# Recognition of a PTS EIIB Domain by a Minibinder

A leucine at the end of a short helix marked the binding site on the target, a PTS EIIB type-2 domain-containing protein from Actinomycetes. A 63-residue minibinder met this surface with its strands and loops. All structures and binding outcomes described here came from computation rather than experiment.

Target sequence: MKHVAVVCGAGVATSSVIRKRIEAHYDVRKIDVNVTQATVMDLLSPQFSADAIVTTVTIPTSIGIPQLSGMPLLLGTDSRVTFEALDQLLGFTSRREDPQA

Starting binder: SNYFESATATYKDDDGETVIMDLVRKSDDVFAARRTVGDDVEDFELPAQFVYLDADGRVLFNQ

This is the structural model for those sequences.
Amino acid sequence: MKHVAVVCGAGVATSSVIRKRIEAHYDVRKIDVNVTQATVMDLLSPQFSADAIVTTVTIPTSIGIPQLSGMPLLLGTDSRVTFEALDQLLGFTSRREDPQA
Amino acid sequence: SNYFESATATYKDDDGETVIMDLVRKSDDVFAARRTVGDDVEDFELPAQFVYLDADGRVLFNQ
Repeated sequence: MKHVAVVCGAGVATSSVIRKRIEAHYDVRKIDVNVTQATVMDLLSPQFSADAIVTTVTIPTSIGIPQLSGMPLLLGTDSRVTFEALDQLLGFTSRREDPQA
Repeated sequence: SNYFESATATYKDDDGETVIMDLVRKSDDVFAARRTVGDDVEDFELPAQFVYLDADGRVLFNQ
């Protein structure tokens, strides 16, 4: 099971919006993905692991986990591009309809 | 010029639906945001570092 960590510097409602959108994206496709909400401090722990991070805050690249911006998911713009990138980071085959634009 | 207490942004989402985003500043770092699309309303907090005004006073977002 792949793991996505959502990281936001704002209140918990923001992380929840992003998490729910990622969960819905994979639930419709019947793909099991574990989506959690984490803080920047959680990312610094040696025990922390994830296959990808979706974030609205700056995170050092030294963490070594692939990162995507969560802002498109909050705004509702470029969500398809964001989900295609997330699929590739997680190693899923992208079979969604051809993005014509 | 980039500091503001409140504003409303209007834009189109990926599906062409009109989004109304109402912003009220909570702190130097955070806006309370209400996103409205038709009858659907979501409340969340938006990091202020991704929000700015252009020269015409229109709200823009960094992604």

That leucine, Leu75, formed a nonpolar patch with the target's Met71 and Leu74, beside a loop running from Gly76 to Asp78. Each trial mutated the incumbent, the best design so far, and only mutations that improved on it were carried forward.

## The helical patch and its rim

Following Glu42His, the first trial, the complex was predicted to be less stable. The binder's Glu42, on the fourth strand, had rested against target Val17. The variant could not be placed reliably, which left the cause unclear.

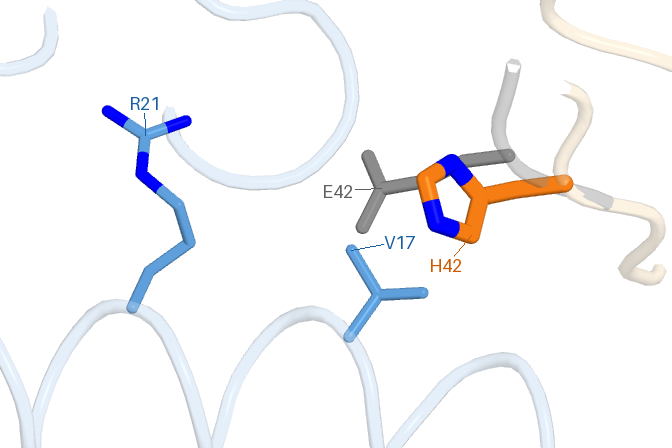
Glu42His, with the old side chain gray, the new one orange, and target Val17 and Arg21 blue. The close-ups each come from a single predicted structure, whose polar contacts are dashed; the discussion ignores those that don't recur across predictions.

Gln63Phe, applied to the binder's C-terminus, yielded a tighter binder in the model and became the incumbent. The ring kept glutamine's packing against target Met71, Pro72 and Leu75 but gave up its hydrogen bond to Thr77, while binder Glu45 lost one to the backbone of target Gly11. Better nonpolar burial presumably outweighed these losses.

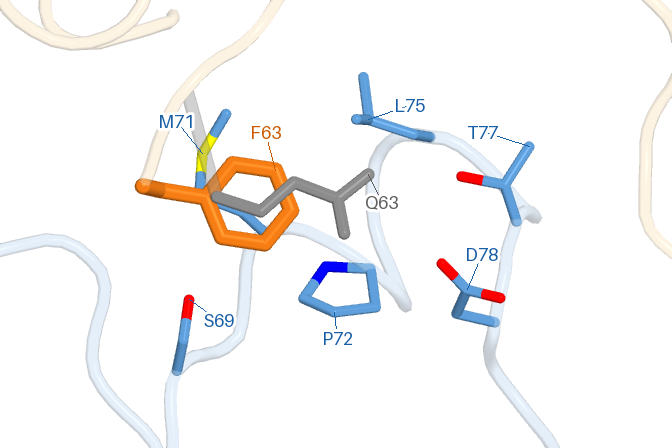
Gln63Phe beside target Met71, Pro72, Leu75 and Thr77.

When Leu46Phe was introduced on the fourth strand, the modelled complex was weaker. Leucine had touched target Met71 and Leu74, and phenylalanine reached Leu75 as well. Binder Pro47 gained contact with target Met71, but binder Asp13 left target Gly76, suggesting that the bulkier ring shifted the fit.

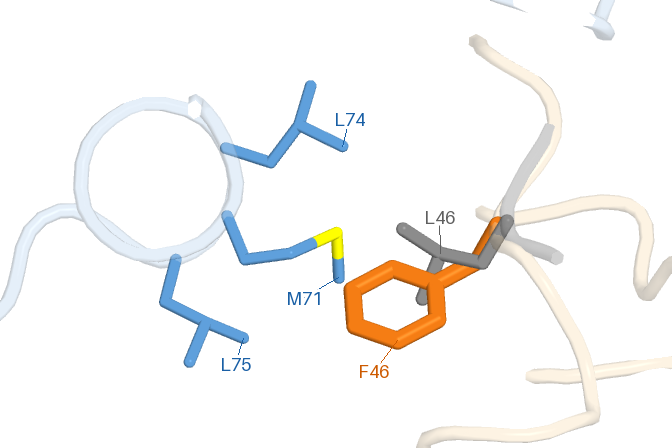
Leu46Phe beside target Met71, Leu74 and Leu75.

Once the binder acquired Tyr11Leu on its first strand, the complex was expected to be less stable. Tyrosine had lain against target Leu75 and Thr77 and hydrogen-bonded to the Leu75 backbone, whereas leucine retained only the Thr77 contact. A new bond from binder Arg35 to that backbone apparently did not compensate.

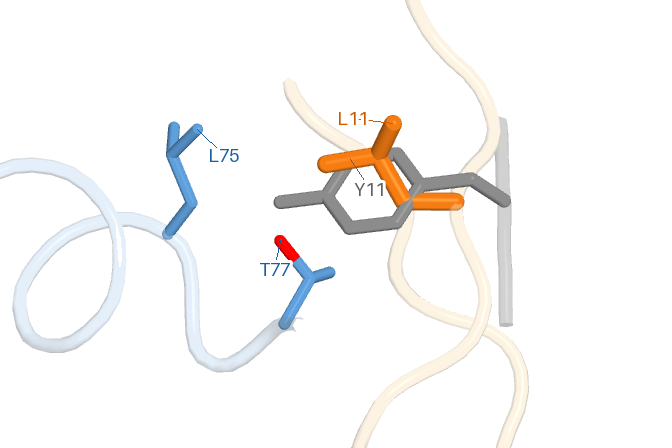
Tyr11Leu beside target Leu75 and Thr77.

In the fifth trial, Arg35Lys/Leu46Ile/Phe50Arg raised predicted binding, and all three mutations were kept. On the binder's third strand, Lys35 preserved the hydrogen bond to the backbone of target Leu74 and, in this model, no longer lay near the like charge of target Arg21. Binder Ile46 held target Met71 but released Leu74. In a binder loop, Arg50 retained phenylalanine's contact with target Met71 and added a hydrogen bond to the Thr56 backbone.

Elsewhere, the backbone of binder Phe63 bonded to target Serine 69, and binder Phe44 left target Val17. The added hydrogen bonds may have helped, but no single mutation could be credited.

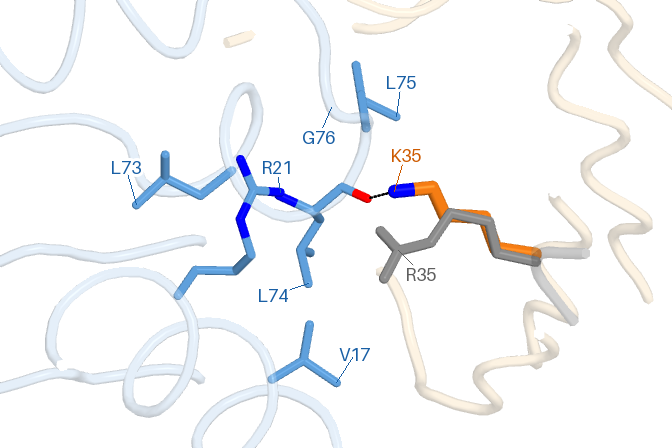
Arg35Lys beside target Val17, Arg21, Leu74 and Leu75.

## The fourth strand and the adjoining loop

The Asp13Ser/Val19Trp/Phe44Trp variant showed greatly reduced binding in the prediction. Binder Asp13 had only grazed target Gly76 and Thr77, and binder Val19, on the second strand, had just reached target Leu75. Binder Phe44, however, had sat against target Thr14 and Leu74. No dependable pose emerged. The tryptophans may have crowded the interface, though the three effects could not be separated.

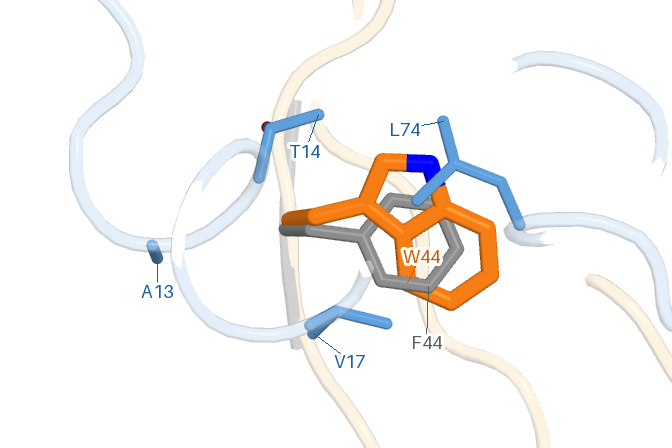
Phe44Trp laid onto the earlier design's pose, near target Ala13, Thr14, Val17 and Leu74.

Following Glu42Asn/Phe44Pro/Phe61Tyr, the computed complex was far less stable, and its geometry was uncertain. The replaced residues had covered target Val17, the Thr14 and Leu74 pair, and Leu75, respectively. Proline lacks an amide hydrogen and suits strands poorly, making it a plausible but unproven cause.

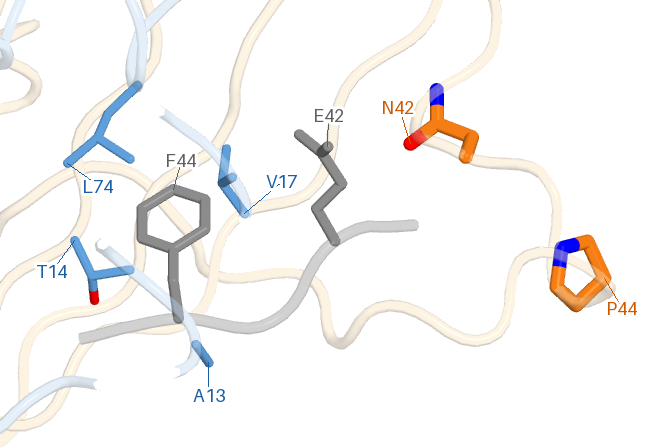
Phe44Pro and Glu42Asn laid onto the earlier design's pose, near target Thr14, Val17 and Leu74.

Gln49Arg, applied to the loop after the fourth strand, yielded a far looser predicted binder with no reliable placement. Glutamine had merely brushed target Val57 and Thr58, so its contacts did not explain so large a loss.

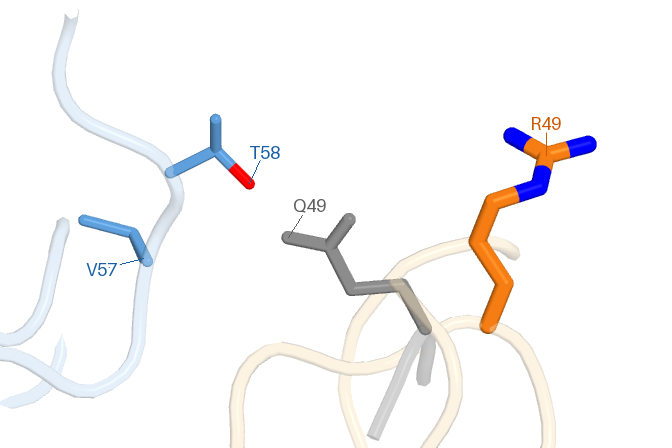
Gln49Arg laid onto the earlier design's pose, near target Val57 and Thr58.

When Asp13Ser/Glu42Met/Arg50Gln was introduced, the modelled complex was much weaker. Each new residue echoed its predecessor: serine skimmed target Gly76 and Thr77, methionine lay on Val17, and glutamine touched Met71 and bonded to the Thr56 backbone. Only the backbone bond from binder Phe63 to target Ser69 disappeared, which hardly accounted for the size of the decline.

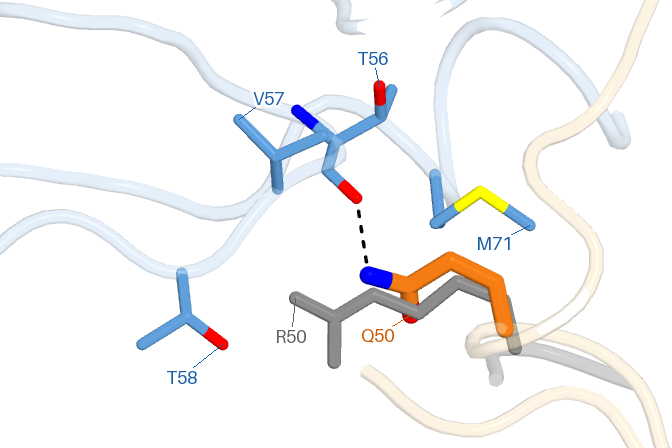
Arg50Gln beside target Thr56, Val57, Thr58 and Met71.

## Around target Leu75 and Thr56

With Phe61Glu on the binder's sixth strand, the complex was expected to be far less stable. Phenylalanine had covered target Leu75, whereas glutamate hydrogen-bonded to Ser69 and touched Met71. Binder Phe63 also withdrew from target Pro72 and Leu75 and exchanged its Ser69 bond for simple contact. Placing a carboxylate beside the nonpolar patch while uncovering part of it was probably costly.

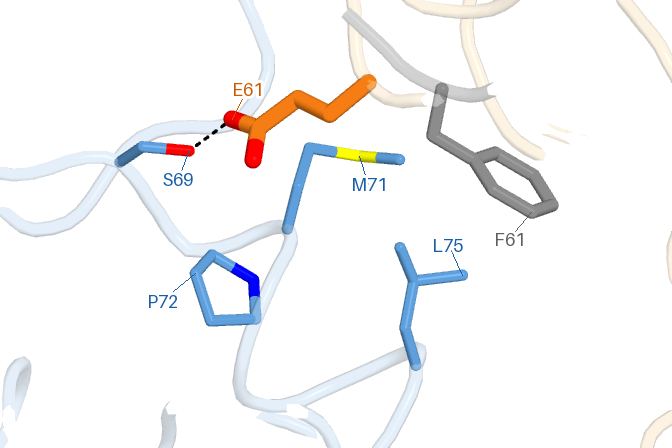
Phe61Glu beside target Ser69, Met71, Pro72 and Leu75.

In the next trial, Arg50Asn lowered computed binding. Asparagine still touched target Met71 but lost the bond to the Thr56 backbone, probably for lack of reach. Binder Met21 also parted from target Leu75, and binder Phe63 lost its bond to target Ser69.

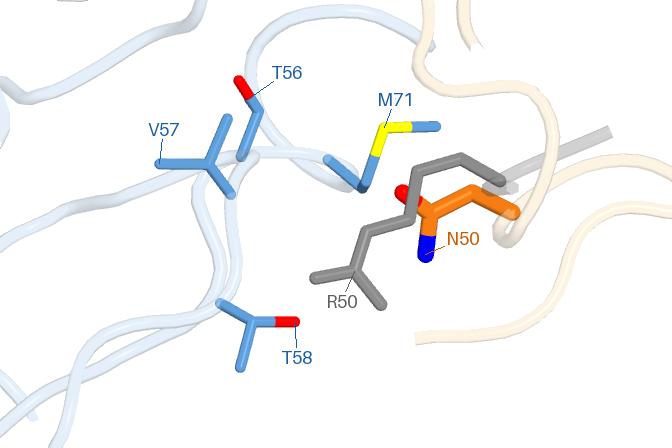
Arg50Asn beside target Thr56, Val57, Thr58 and Met71.

The Tyr11Ser variant showed sharply reduced predicted binding. Serine scarcely reached target Thr77 and lost both the packing and the backbone bond at Leu75. Leucine had cost less here, which suggested that bulk mattered and that a hydroxyl helped only when carried far enough.

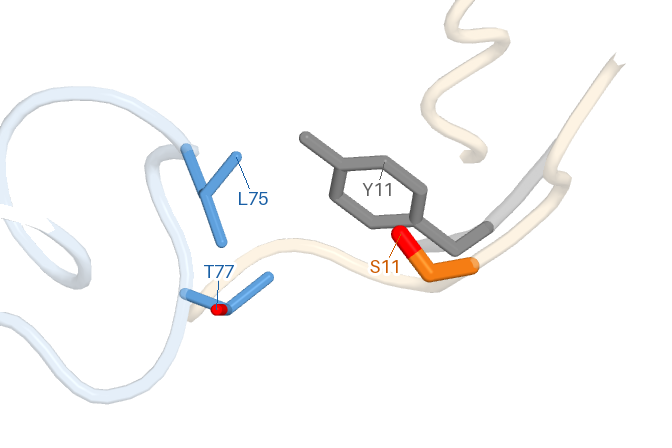
Tyr11Ser beside target Leu75 and Thr77.

Following Met21Arg/Asp43Thr/Arg50Leu, the complex was predicted to be far less stable and had no trustworthy pose. Binder Met21, on the second strand, had leaned on target Leu75, and binder Asp43 had only skirted target Ala13. Leucine might have kept the contact of binder Arg50 with target Met71, but its side chain could not bond to Thr56. That deficit or the new charge near target Leu75 may have contributed.

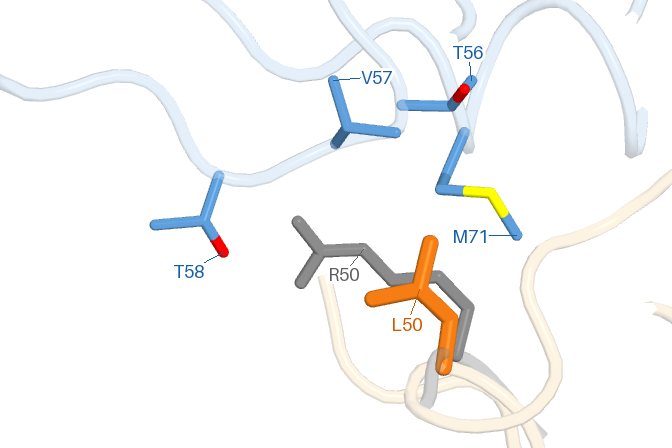
Arg50Leu laid onto the earlier design's pose, near target Thr56 and Met71.

Phe61Val, applied to the incumbent, yielded a looser binder in the model. Valine still met target Leu75, but binder Met21 no longer did. Binder Glu42 gained a salt bridge to target Arg21, and binder Glu45 a bond to the backbone of target Gly11, yet these apparently did not offset the thinner nonpolar cover.

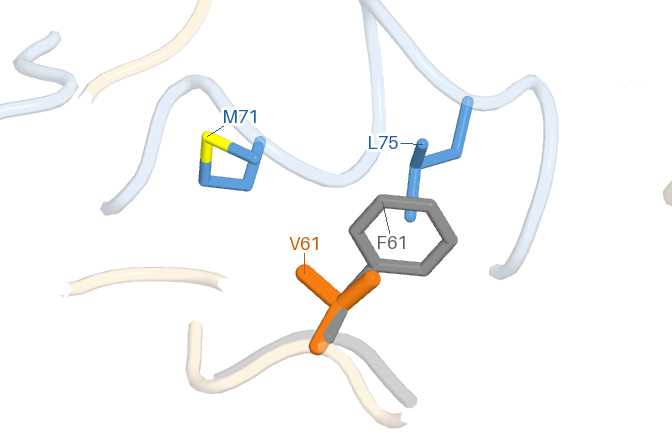
Phe61Val beside target Met71 and Leu75.

## The C-terminal segment and the end of the fourth strand

When Phe63Arg was introduced, the computed complex was tighter, and the variant became the incumbent. Arginine surrendered the ring's contacts with target Met71 and Pro72, along with the backbone bond to Ser69. It stayed against target Leu75, hydrogen-bonded to Thr77 and formed a salt bridge with Asp78, while binder Arg50 settled against target Thr56. The original glutamine had also bonded to target Thr77, so the charge pair seemed the likelier advantage.

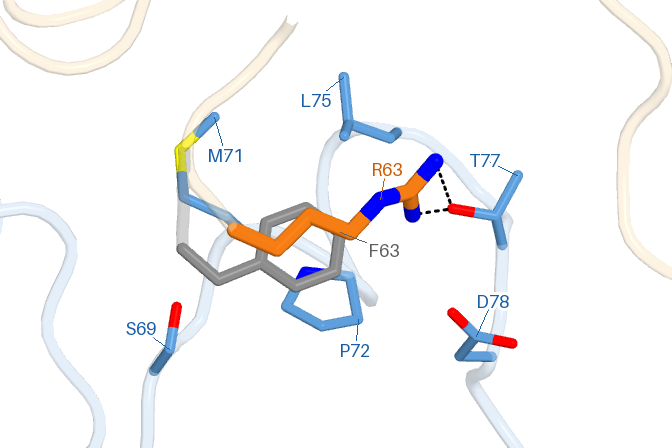
Phe63Arg beside target Met71, Leu75, Thr77 and Asp78.

Once the binder acquired Pro47Asn, the complex was expected to be much less stable. Proline had rested on target Thr56, whereas asparagine bonded to the backbones of Gly9 and Ala10 and touched Gly9 and Val57. Although binder Phe61 gained target Met71, binder Arg50 lost its bond and packing at target Thr56, and binder Met21 left target Leu75. The new polar contacts seemed to come at the expense of more useful ones.

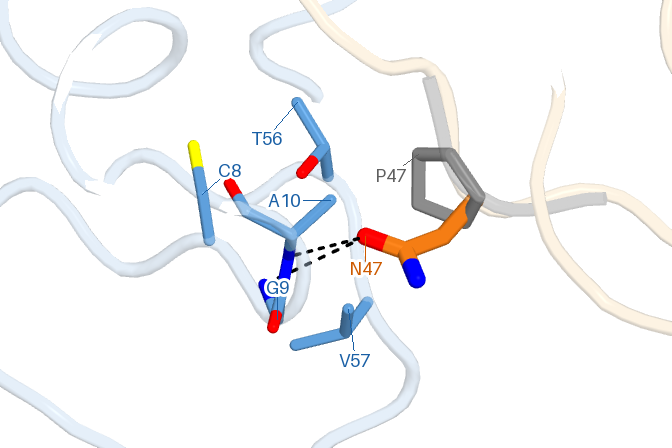
Pro47Asn beside target Gly9, Ala10, Thr56 and Val57.

On the sixth strand, Phe61Ile lowered predicted binding. Isoleucine kept contact with target Leu75, but binder Met21 and Arg63 both lost theirs. Binder Arg50 also lost its packing against target Thr56, while the backbone of binder Arg63 gained a bond to target Ser69. As with valine, a branched side chain appeared to support the surrounding cluster less well than the ring.

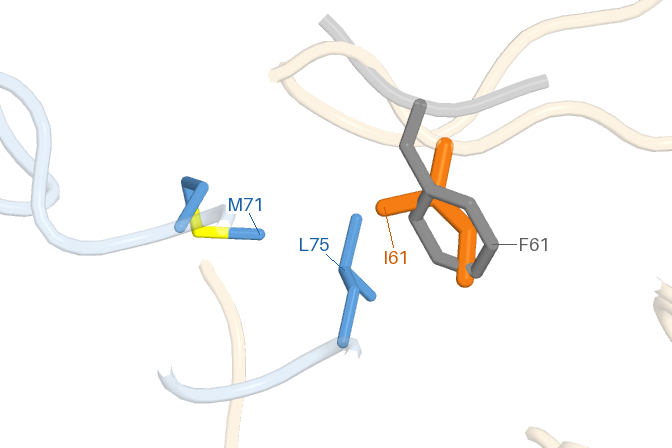
Phe61Ile beside target Met71 and Leu75.

## The assembled interface

The best design carried Arg35Lys/Leu46Ile/Phe50Arg/Gln63Arg. It was predicted to bind far better than the starting binder, with a confidently modelled interface.

Final binder: SNYFESATATYKDDDGETVIMDLVRKSDDVFAARKTVGDDVEDFEIPAQRVYLDADGRVLFNR

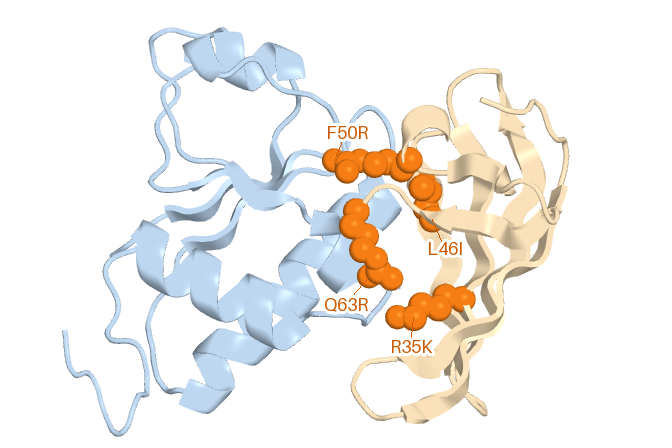
The final complex, with the target pale blue, the binder pale orange, and side chains that differ from the start as orange spheres.

The predictions favored enclosing target Leu75 with the binder's Tyr11, Met21 and Phe61. Tyrosine supplied both bulk and a hydrogen bond to the target backbone, and phenylalanine outperformed branched or acidic replacements. At binder position 63, phenylalanine surpassed glutamine, and an arginine reaching target Asp78 did better still.

Toward target Thr56 and Met71, the models favored the binder's Pro47, a long hydrogen-bond donor such as Arg50, and an aliphatic residue at position 46. Binder Phe44 covered target Thr14 and Leu74, while binder Asp14, Lys35 and Glu45 supplied hydrogen bonds, although none of these four positions was tested alone.

The predictions disfavored smaller side chains at binder positions 11 and 61, histidine at 42, phenylalanine at 46, asparagine at 47 or 50, and arginine at 49. Added polar contacts did not improve modelled binding when they came with a loss of packing around target Leu75.